# Edits to a helical minibinder against a Sphingobacterium PadR domain protein

The binder covers a largely helical surface of the transcription regulator PadR N-terminal domain-containing protein from Sphingobacterium. Aromatic and charged side chains line these helices, and nearby loops carry lysines and arginines.

Target sequence: MAHNNIVNNSVDMSKTEKAVIALLHERKVFMDVEEIFLLLNPAAKCYSYAAVYHSVRTLRQKGAIISESRPLERRKYFRISKDWIGNDIES

Starting 90-residue minibinder: MTLEERYAAASEQAGIVDVKLQPVFAAIDYYQAQISELRARPTGENNRKARMYKRRLAKVFEVYFPLDDEMSVPSDEMEYAARLLAEEAQ

Computed backbone of the complex, before any changes:
Amino acid sequence: MAHNNIVNNSVDMSKTEKAVIALLHERKVFMDVEEIFLLLNPAAKCYSYAAVYHSVRTLRQKGAIISESRPLERRKYFRISKDWIGNDIES
Amino acid sequence: MTLEERYAAASEQAGIVDVKLQPVFAAIDYYQAQISELRARPTGENNRKARMYKRRLAKVFEVYFPLDDEMSVPSDEMEYAARLLAEEAQ
């Protein structure tokens, strides 16, 4: 009986964190929090900005997403970690 | 200072930053909600209003940006912008 232990990243994820992960895994590109928030709320607001902001922050601290700073921009961009691929199907 | 006092001070500081950013968060939510409602009933006037709210939302994002190393107090520029935007968002 093999059990896939989802390593550390999905066991205690909030609803918003799961949505962010699913989005970033599907898109596989760097996004700032503004774009993440708007894509998660395309028709009706489902997630507050505060929830998205804190979820992105928490997911980065856990290593599920990675950040990149760019030289002429004040904001950070986030992408799914290459090691996170296995958890996007558990939405 | 003891270890517990240092943790309490850091926790209090994080809470102060979150309180100062609440008007910005509220403005973002308000503008996005307005855009969504206007796009659900598309008229020429509603589309123009939605574009106006999109421009205001873009200004919020231009002035304020989330930092993955957010340990700092918001700058005076961010606090000023947050106050103005909160007044607009009601």

All structures and binding outcomes described here are predicted by computation, and none is measured experimentally. Each candidate is made from, and compared with, the best design so far, called the baseline.

## Ile28Val, Leu67Met and Glu70Lys

The predicted effect of Ile28Val, Leu67Met and Glu70Lys on binding is negative. The edits shorten a side chain on binder helix 1, and exchange a hydrophobic residue and reverse a charge on helix 2. Neither this candidate nor the starting design docks reliably, so contacts cannot explain the result.

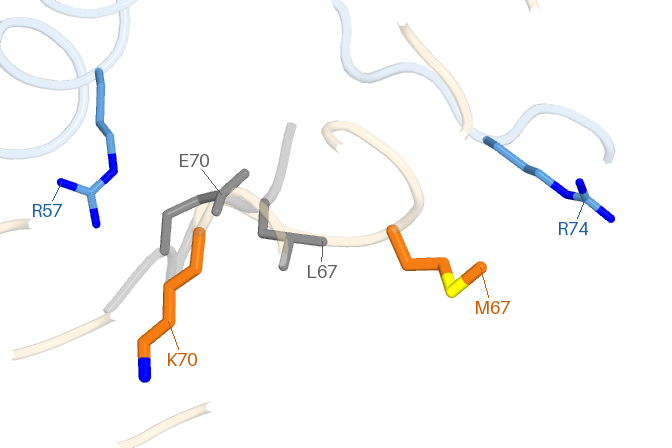
Leu67Met and Glu70Lys near target Arg57 and Arg74, with the old binder laid onto the new pose, old side chains gray, new ones orange and target residues blue. Only one of the repeated predictions is pictured each time, with dashes for its possible hydrogen bonds; only those that persist from model to model count as bonds in the text.

## Ala26Lys, Gln32His and Ser72Asp

When Ala26Lys, Gln32His and Ser72Asp are introduced into the baseline, predicted binding improves greatly, and a defined pose emerges. On helix 1, His32 rests against target Phe37, Asn41 and Lys45 and hydrogen-bonds to the Asn41 backbone. On helix 2, Asp72 hydrogen-bonds to target Tyr53. Binder Lys26 has no consistent partner, so the other two edits plausibly anchor the helices, although neither is tested alone. All three are carried forward.

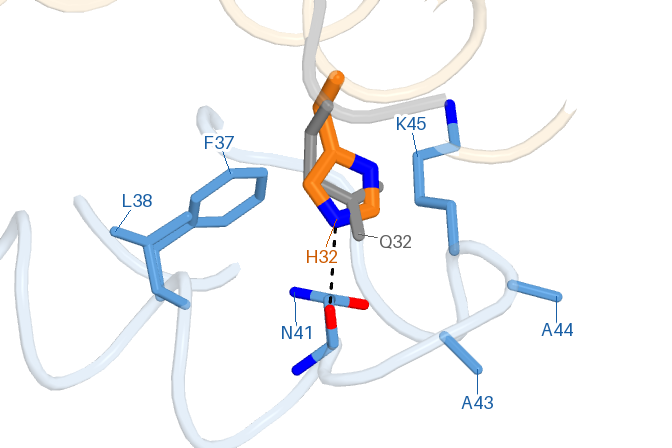
Gln32His beside target Phe37, Leu38, Asn41 and Lys45.

## Glu70Trp

Glu70Trp is predicted to weaken the interaction. The helix 2 glutamate has no lasting target contact, and the tryptophan only grazes target Arg57. The binder shifts, separating its Val17 from target Tyr53 and breaking the salt bridge between its Asp69 and target Arg60. The bulky ring apparently disturbs the fit while adding little, and Glu70 stays.

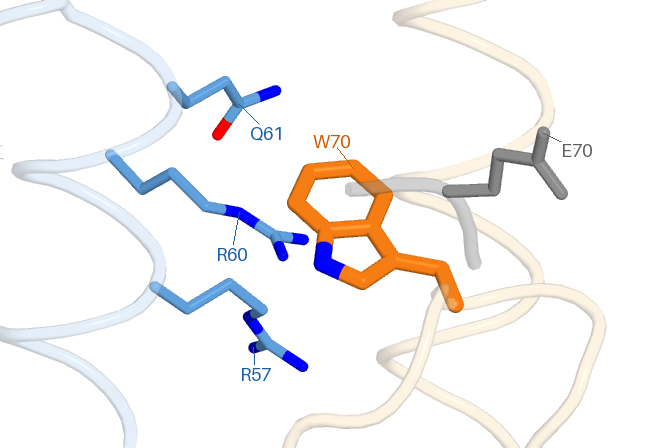
Glu70Trp with target Arg57, Arg60 and Gln61.

## Phe25Val, His32Phe and Pro66Arg

With Phe25Val, His32Phe and Pro66Arg, computed affinity improves over the baseline. On helix 1, the smaller Val25 keeps contact with target Tyr49 and Ala50 but releases Tyr53. Phe32 gives up the hydrogen bond to target Asn41 and extends its packing to Leu38. On helix 2, Pro66 brushes target Lys76, whereas Arg66 finds no regular partner.

The pose adjusts, bringing binder Asp29 to target Tyr49 and the Ala50 backbone, and binder Asp72 into a salt bridge with target Lys76. Binder Val17, Ile28 and Ser36 lose contacts. Removing a bulky ring or a helical proline may let the helices settle better, but the contributions are not separated. This candidate becomes the baseline.

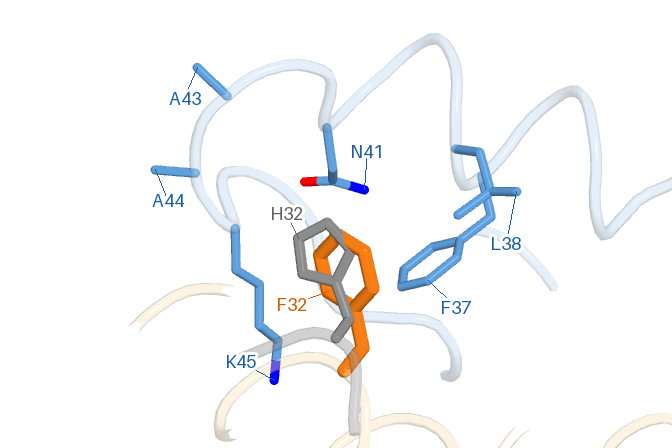
His32Phe beside target Phe37, Leu38, Asn41 and Lys45.

## Asp18Leu, Asp29Trp and Ala33Tyr

The modelled binding outcome for Asp18Leu, Asp29Trp and Ala33Tyr, all on helix 1, is a large loss. In the baseline, Asp18 and Ala33 only skim the target, while Asp29 pairs with target Lys45 and hydrogen-bonds to the backbone of Tyr49 and Ala50. Tryptophan cannot reproduce that carboxylate chemistry, which may be why the candidate has no dependable pose. The edits are dropped.

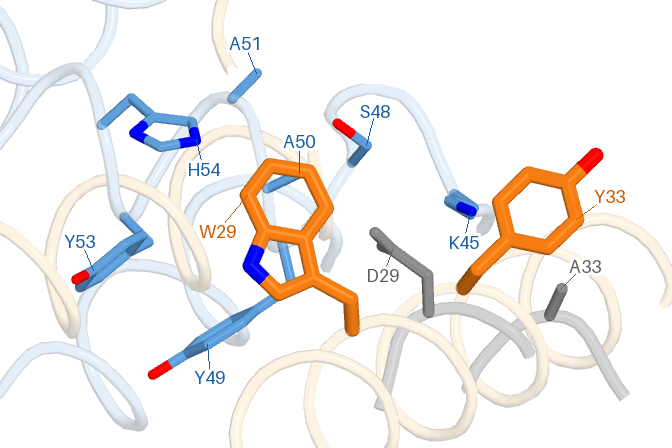
Asp29Trp and Ala33Tyr laid onto the earlier pose, near target Lys45, Ser48, Tyr49 and Ala50.

## Phe32His

The effect of Phe32His on predicted binding is strongly positive. Phenylalanine lies against target Phe37, Leu38, Asn41 and Lys45. The restored histidine keeps the first two and now touches and hydrogen-bonds to target Glu34, suggesting that this site suits a ring with polar atoms. Elsewhere, binder Asp18 engages target His54 and binder Leu21 meets target Tyr53, while contacts of binder Asp29 with target Ala50 and binder Phe65 with target Glu34 disappear.

His32 joins the baseline. The result implies that the earlier gain with Phe32 comes from Phe25Val, Pro66Arg or both.

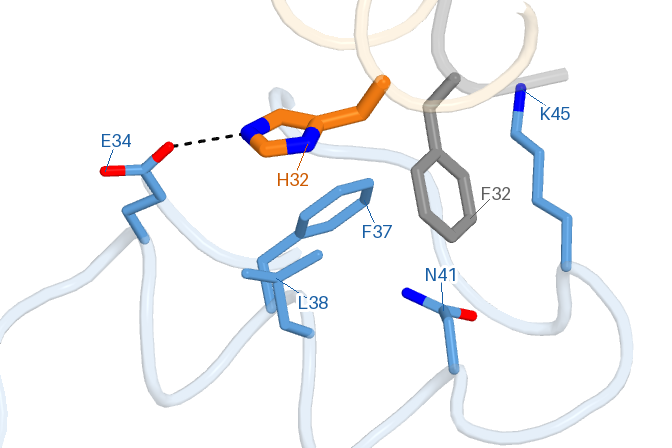
Phe32His among target Glu34, Phe37, Leu38, Asn41 and Lys45.

## Ile28Val, Phe61Tyr and Phe65Asp

When Ile28Val, Phe61Tyr and Phe65Asp are introduced, modelled binding declines. Val28 preserves contact with target Tyr49. On helix 2, Tyr61 keeps target Glu34 and also reaches Tyr49, while Asp65 stays against target Arg74 and trades packing on Arg75 for a salt bridge. However, binder Glu62 loses its salt bridge to target Arg74, and binder Asp18 its packing against target His54. The new charge pair may not repay the loss of aromatic surface, and the baseline stands.

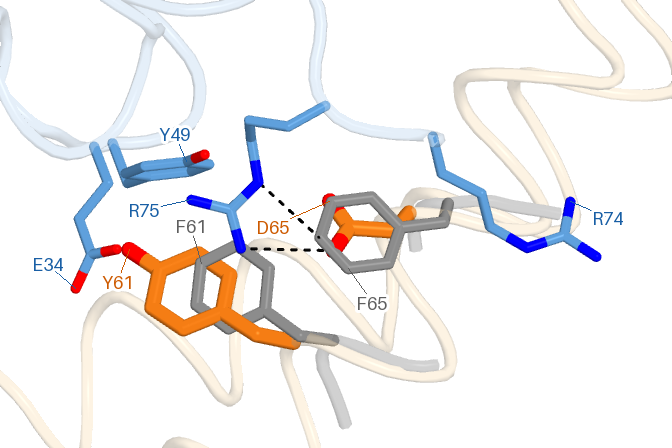
Phe61Tyr and Phe65Asp with target Glu34, Tyr49, Arg74 and Arg75.

## Asp18Asn, Ile28Met and Arg66Pro

Together, Asp18Asn, Ile28Met and Arg66Pro greatly weaken the predicted interaction. The binder adopts a different pose, in which Asn18 lacks the aspartate's hold on target His54. Met28 still lies against target Tyr49 and bonds to it through its own backbone. Pro66 replaces a glancing contact with target Arg74 by a backbone hydrogen bond to Tyr53. Proline may distort helix 2, although the other edits could share responsibility. None is kept.

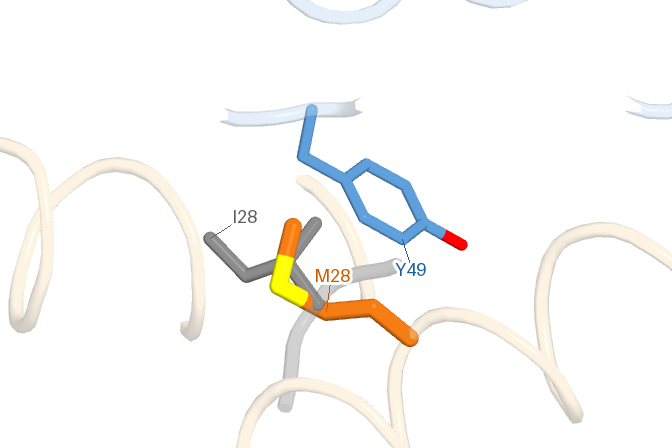
Ile28Met beside target Tyr49.

## Val25Phe, Tyr64Leu and Met71Glu

In silico, affinity with Val25Phe, Tyr64Leu and Met71Glu falls far below the baseline. Phe25 again reaches target Tyr53, but on helix 2, Leu64 loses that ring and the hydrogen bond to target Tyr49. Glu71, despite its complementary charge, does not replace methionine's packing against target Arg57.

The pose shifts, parting binder Asp68 from target Arg57 and binder Glu62 from target Arg74, which now lies near the like charge of binder Arg66. Lost packing and poorer charge pairing probably both contribute, and the candidate is set aside.

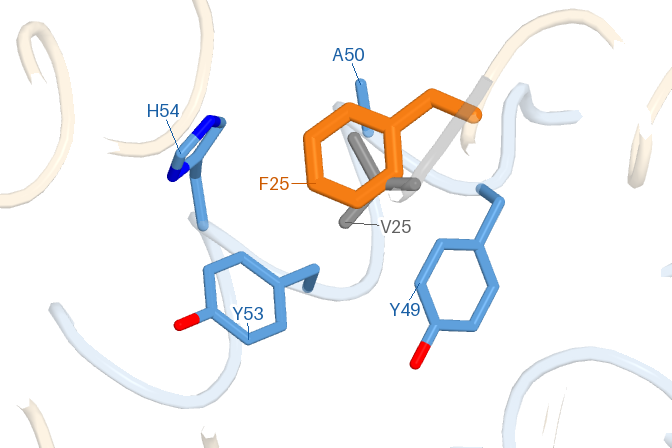
Val25Phe with target Tyr49, Ala50, Tyr53 and His54.

## Asp18Leu, Phe61Asn and Arg83Asp

Against the baseline, the predicted outcome for Asp18Leu, Phe61Asn and Arg83Asp is a loss. Leu18 touches target His54 without the aspartate's hydrogen bond, and Asn61 scarcely reaches target Glu34, where phenylalanine packs. Binder Tyr64 also loses its bond to target Tyr49. Binder position 83 has no stable contact in either form, making the other edits likelier causes. The baseline is retained.

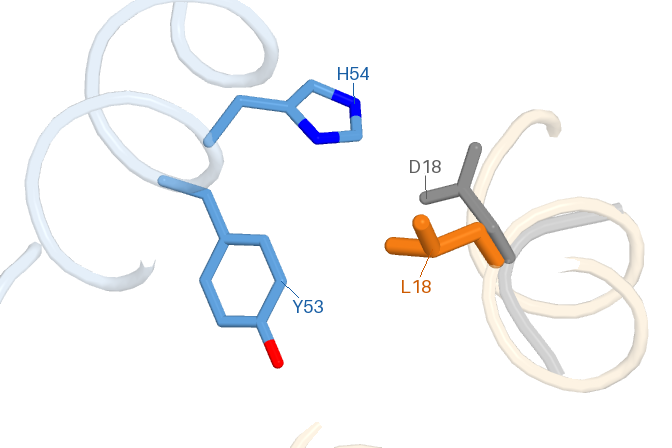
Asp18Leu beside target Tyr53 and His54.

## Ile28Ser, Asp29Glu and Ala86Val

The computed effect of Ile28Ser, Asp29Glu and Ala86Val on binding is strongly negative, and the candidate cannot be placed with confidence. In the baseline, Ile28 and Asp29 both lie against target Tyr49, while Ala86 on helix 2 has no steady partner. Serine removes hydrophobic surface, and the longer glutamate may misplace the carboxylate that links target Lys45 and the Tyr49 backbone. The edits are discarded.

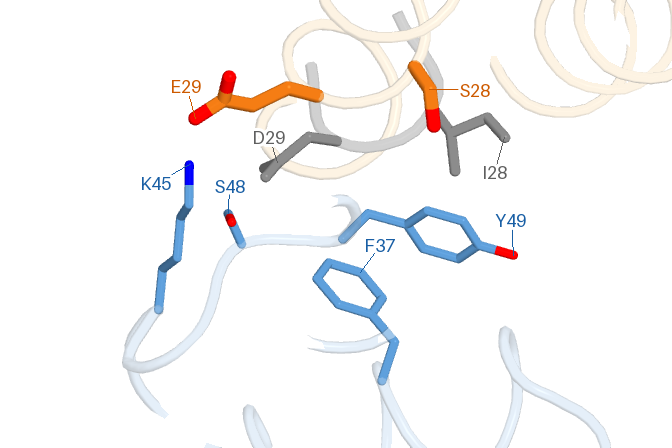
Asp29Glu and Ile28Ser laid onto the earlier pose, with target Phe37, Lys45, Ser48 and Tyr49.

## Leu85Met

When Leu85Met is introduced, predicted binding declines. Neither side chain engages the target from this position late in helix 2. Binder Ile28 and His32 gain contacts with target Phe37 and Asn41, respectively, while binder Asp18 leaves target His54 and binder Asp29 stops packing against target Tyr49. The effect appears indirect, and the contacts do not reveal its origin. Leu85 stays.

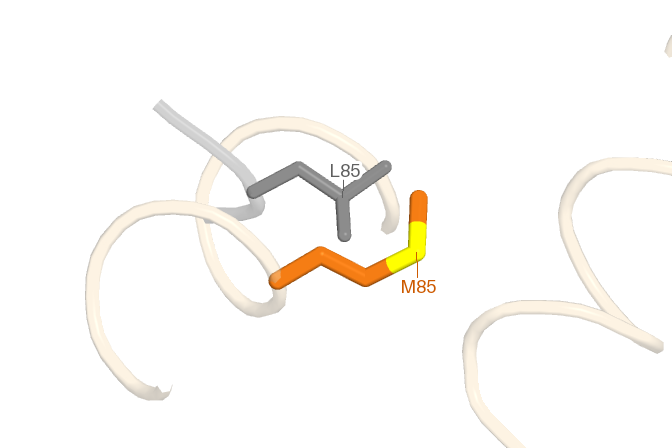
Leu85Met, with the old binder laid onto the new pose and no target residue close enough to draw.

## Phe65Tyr, Asp68Glu and Glu87Asp

The combination of Phe65Tyr, Asp68Glu and Glu87Asp, all on helix 2, is predicted to weaken the interaction severely. Tyr65 maintains packing against target Arg74 and Arg75, and binder position 87 remains unengaged. Glu68 keeps its bond to target Tyr53 but loses the aspartate's salt bridges to Arg57 and Lys76 and its backbone bond to Arg57. Binder Glu62, Asp69 and Asp72 also lose salt bridges, suggesting that the extra methylene upsets a closely fitted charge network. The baseline is unchanged.

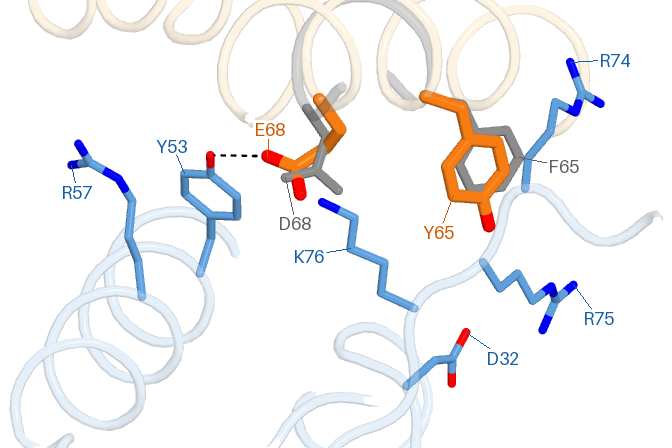
Asp68Glu and Phe65Tyr with target Tyr53, Arg57, Arg74, Arg75 and Lys76.

## Arg83Val

The computed affinity of the Arg83Val candidate is about level with the baseline. Neither residue makes a persistent target contact from this part of helix 2, which probably explains the tolerance. Arg83 is retained.

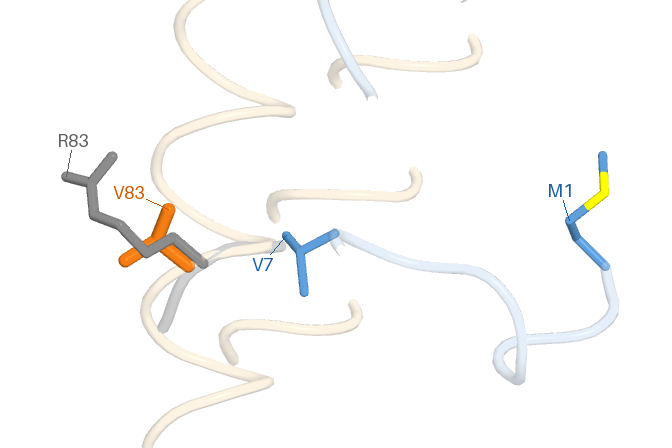
Arg83Val with target Met1 and Val7.

## Asp18Pro, Asp68Pro and Ala86Gly

The expected binding outcome for Asp18Pro, Asp68Pro and Ala86Gly is a large loss, with no reliable docking. The prolines remove the carboxylates that engage target His54, Tyr53, Arg57 and Lys76. Proline and glycine also tend to destabilize helices, so both the fold and the interface may suffer. The edits are not adopted.

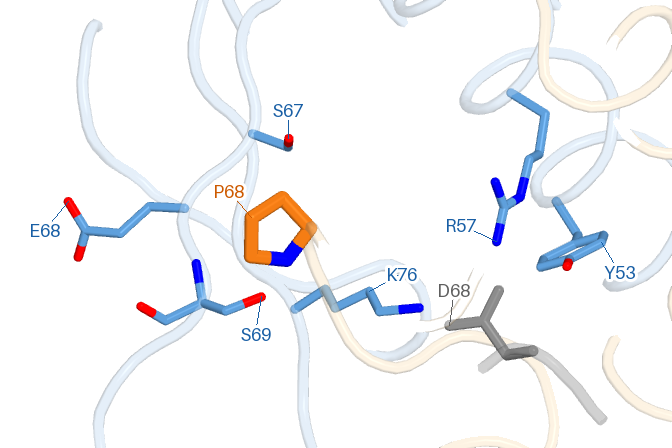
Asp68Pro laid onto the earlier pose, near target Tyr53, Arg57 and Lys76.

## Phe65Tyr

The predicted effect of Phe65Tyr alone is essentially neutral. Either ring lies against target Arg74 and Arg75, and Phe65 stays. This points to Asp68Glu as the likely cause of the earlier loss involving Tyr65, although Glu87Asp is not excluded.

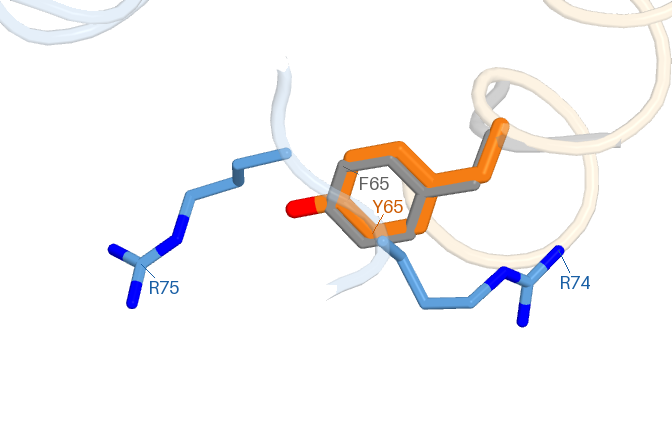
Phe65Tyr beside target Arg74 and Arg75.

## The resulting design and what the target favors

The best design overall is the baseline established by Phe32His. It differs from the start by Phe25Val, Ala26Lys, Gln32His, Pro66Arg and Ser72Asp, has a confidently modelled interface, and is predicted to bind far better.

Final sequence: MTLEERYAAASEQAGIVDVKLQPVVKAIDYYHAQISELRARPTGENNRKARMYKRRLAKVFEVYFRLDDEMDVPSDEMEYAARLLAEEAQ

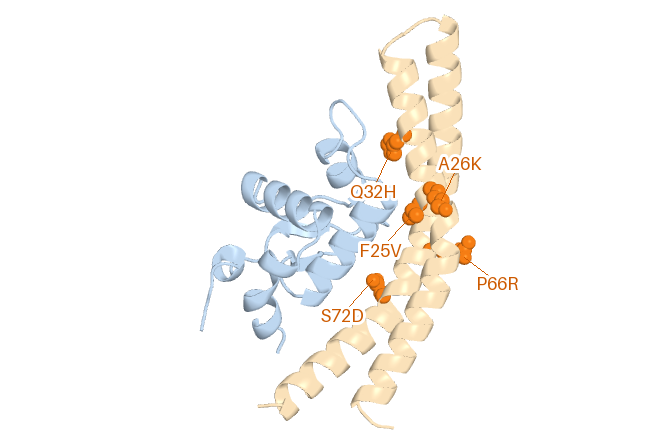
The whole final complex, with the target pale blue, the binder pale orange and side chains that differ from the start as orange spheres.

On binder helix 1, the predictions most directly favor histidine at position 32, where it packs against target Phe37 and Leu38 and bonds to Glu34. Combined edits suggest aspartate at 18 for target His54, and at 29 for target Lys45 and the Tyr49 backbone. Between them, aliphatic Leu21, Val25 and Ile28 cover target Tyr49, Ala50 and Tyr53.

On helix 2, the favored design places aromatic rings at 61 against target Glu34, at 64 against target Tyr49 and Tyr53, and at 65 against target Arg74 and Arg75. Binder Glu62, Asp68, Asp69, Asp72 and Glu79 complement the basic patch of target Arg57, Arg60, Arg74 and Lys76, with binder Met71 and Ser75 also engaging Arg57.

The predictions disfavor tryptophan at binder position 70 and methionine at 85. Less certainly, because these edits come in groups, they argue against placing prolines in the helices, removing the interface rings of helix 2, and replacing binder Asp29 or Asp68, even with glutamate.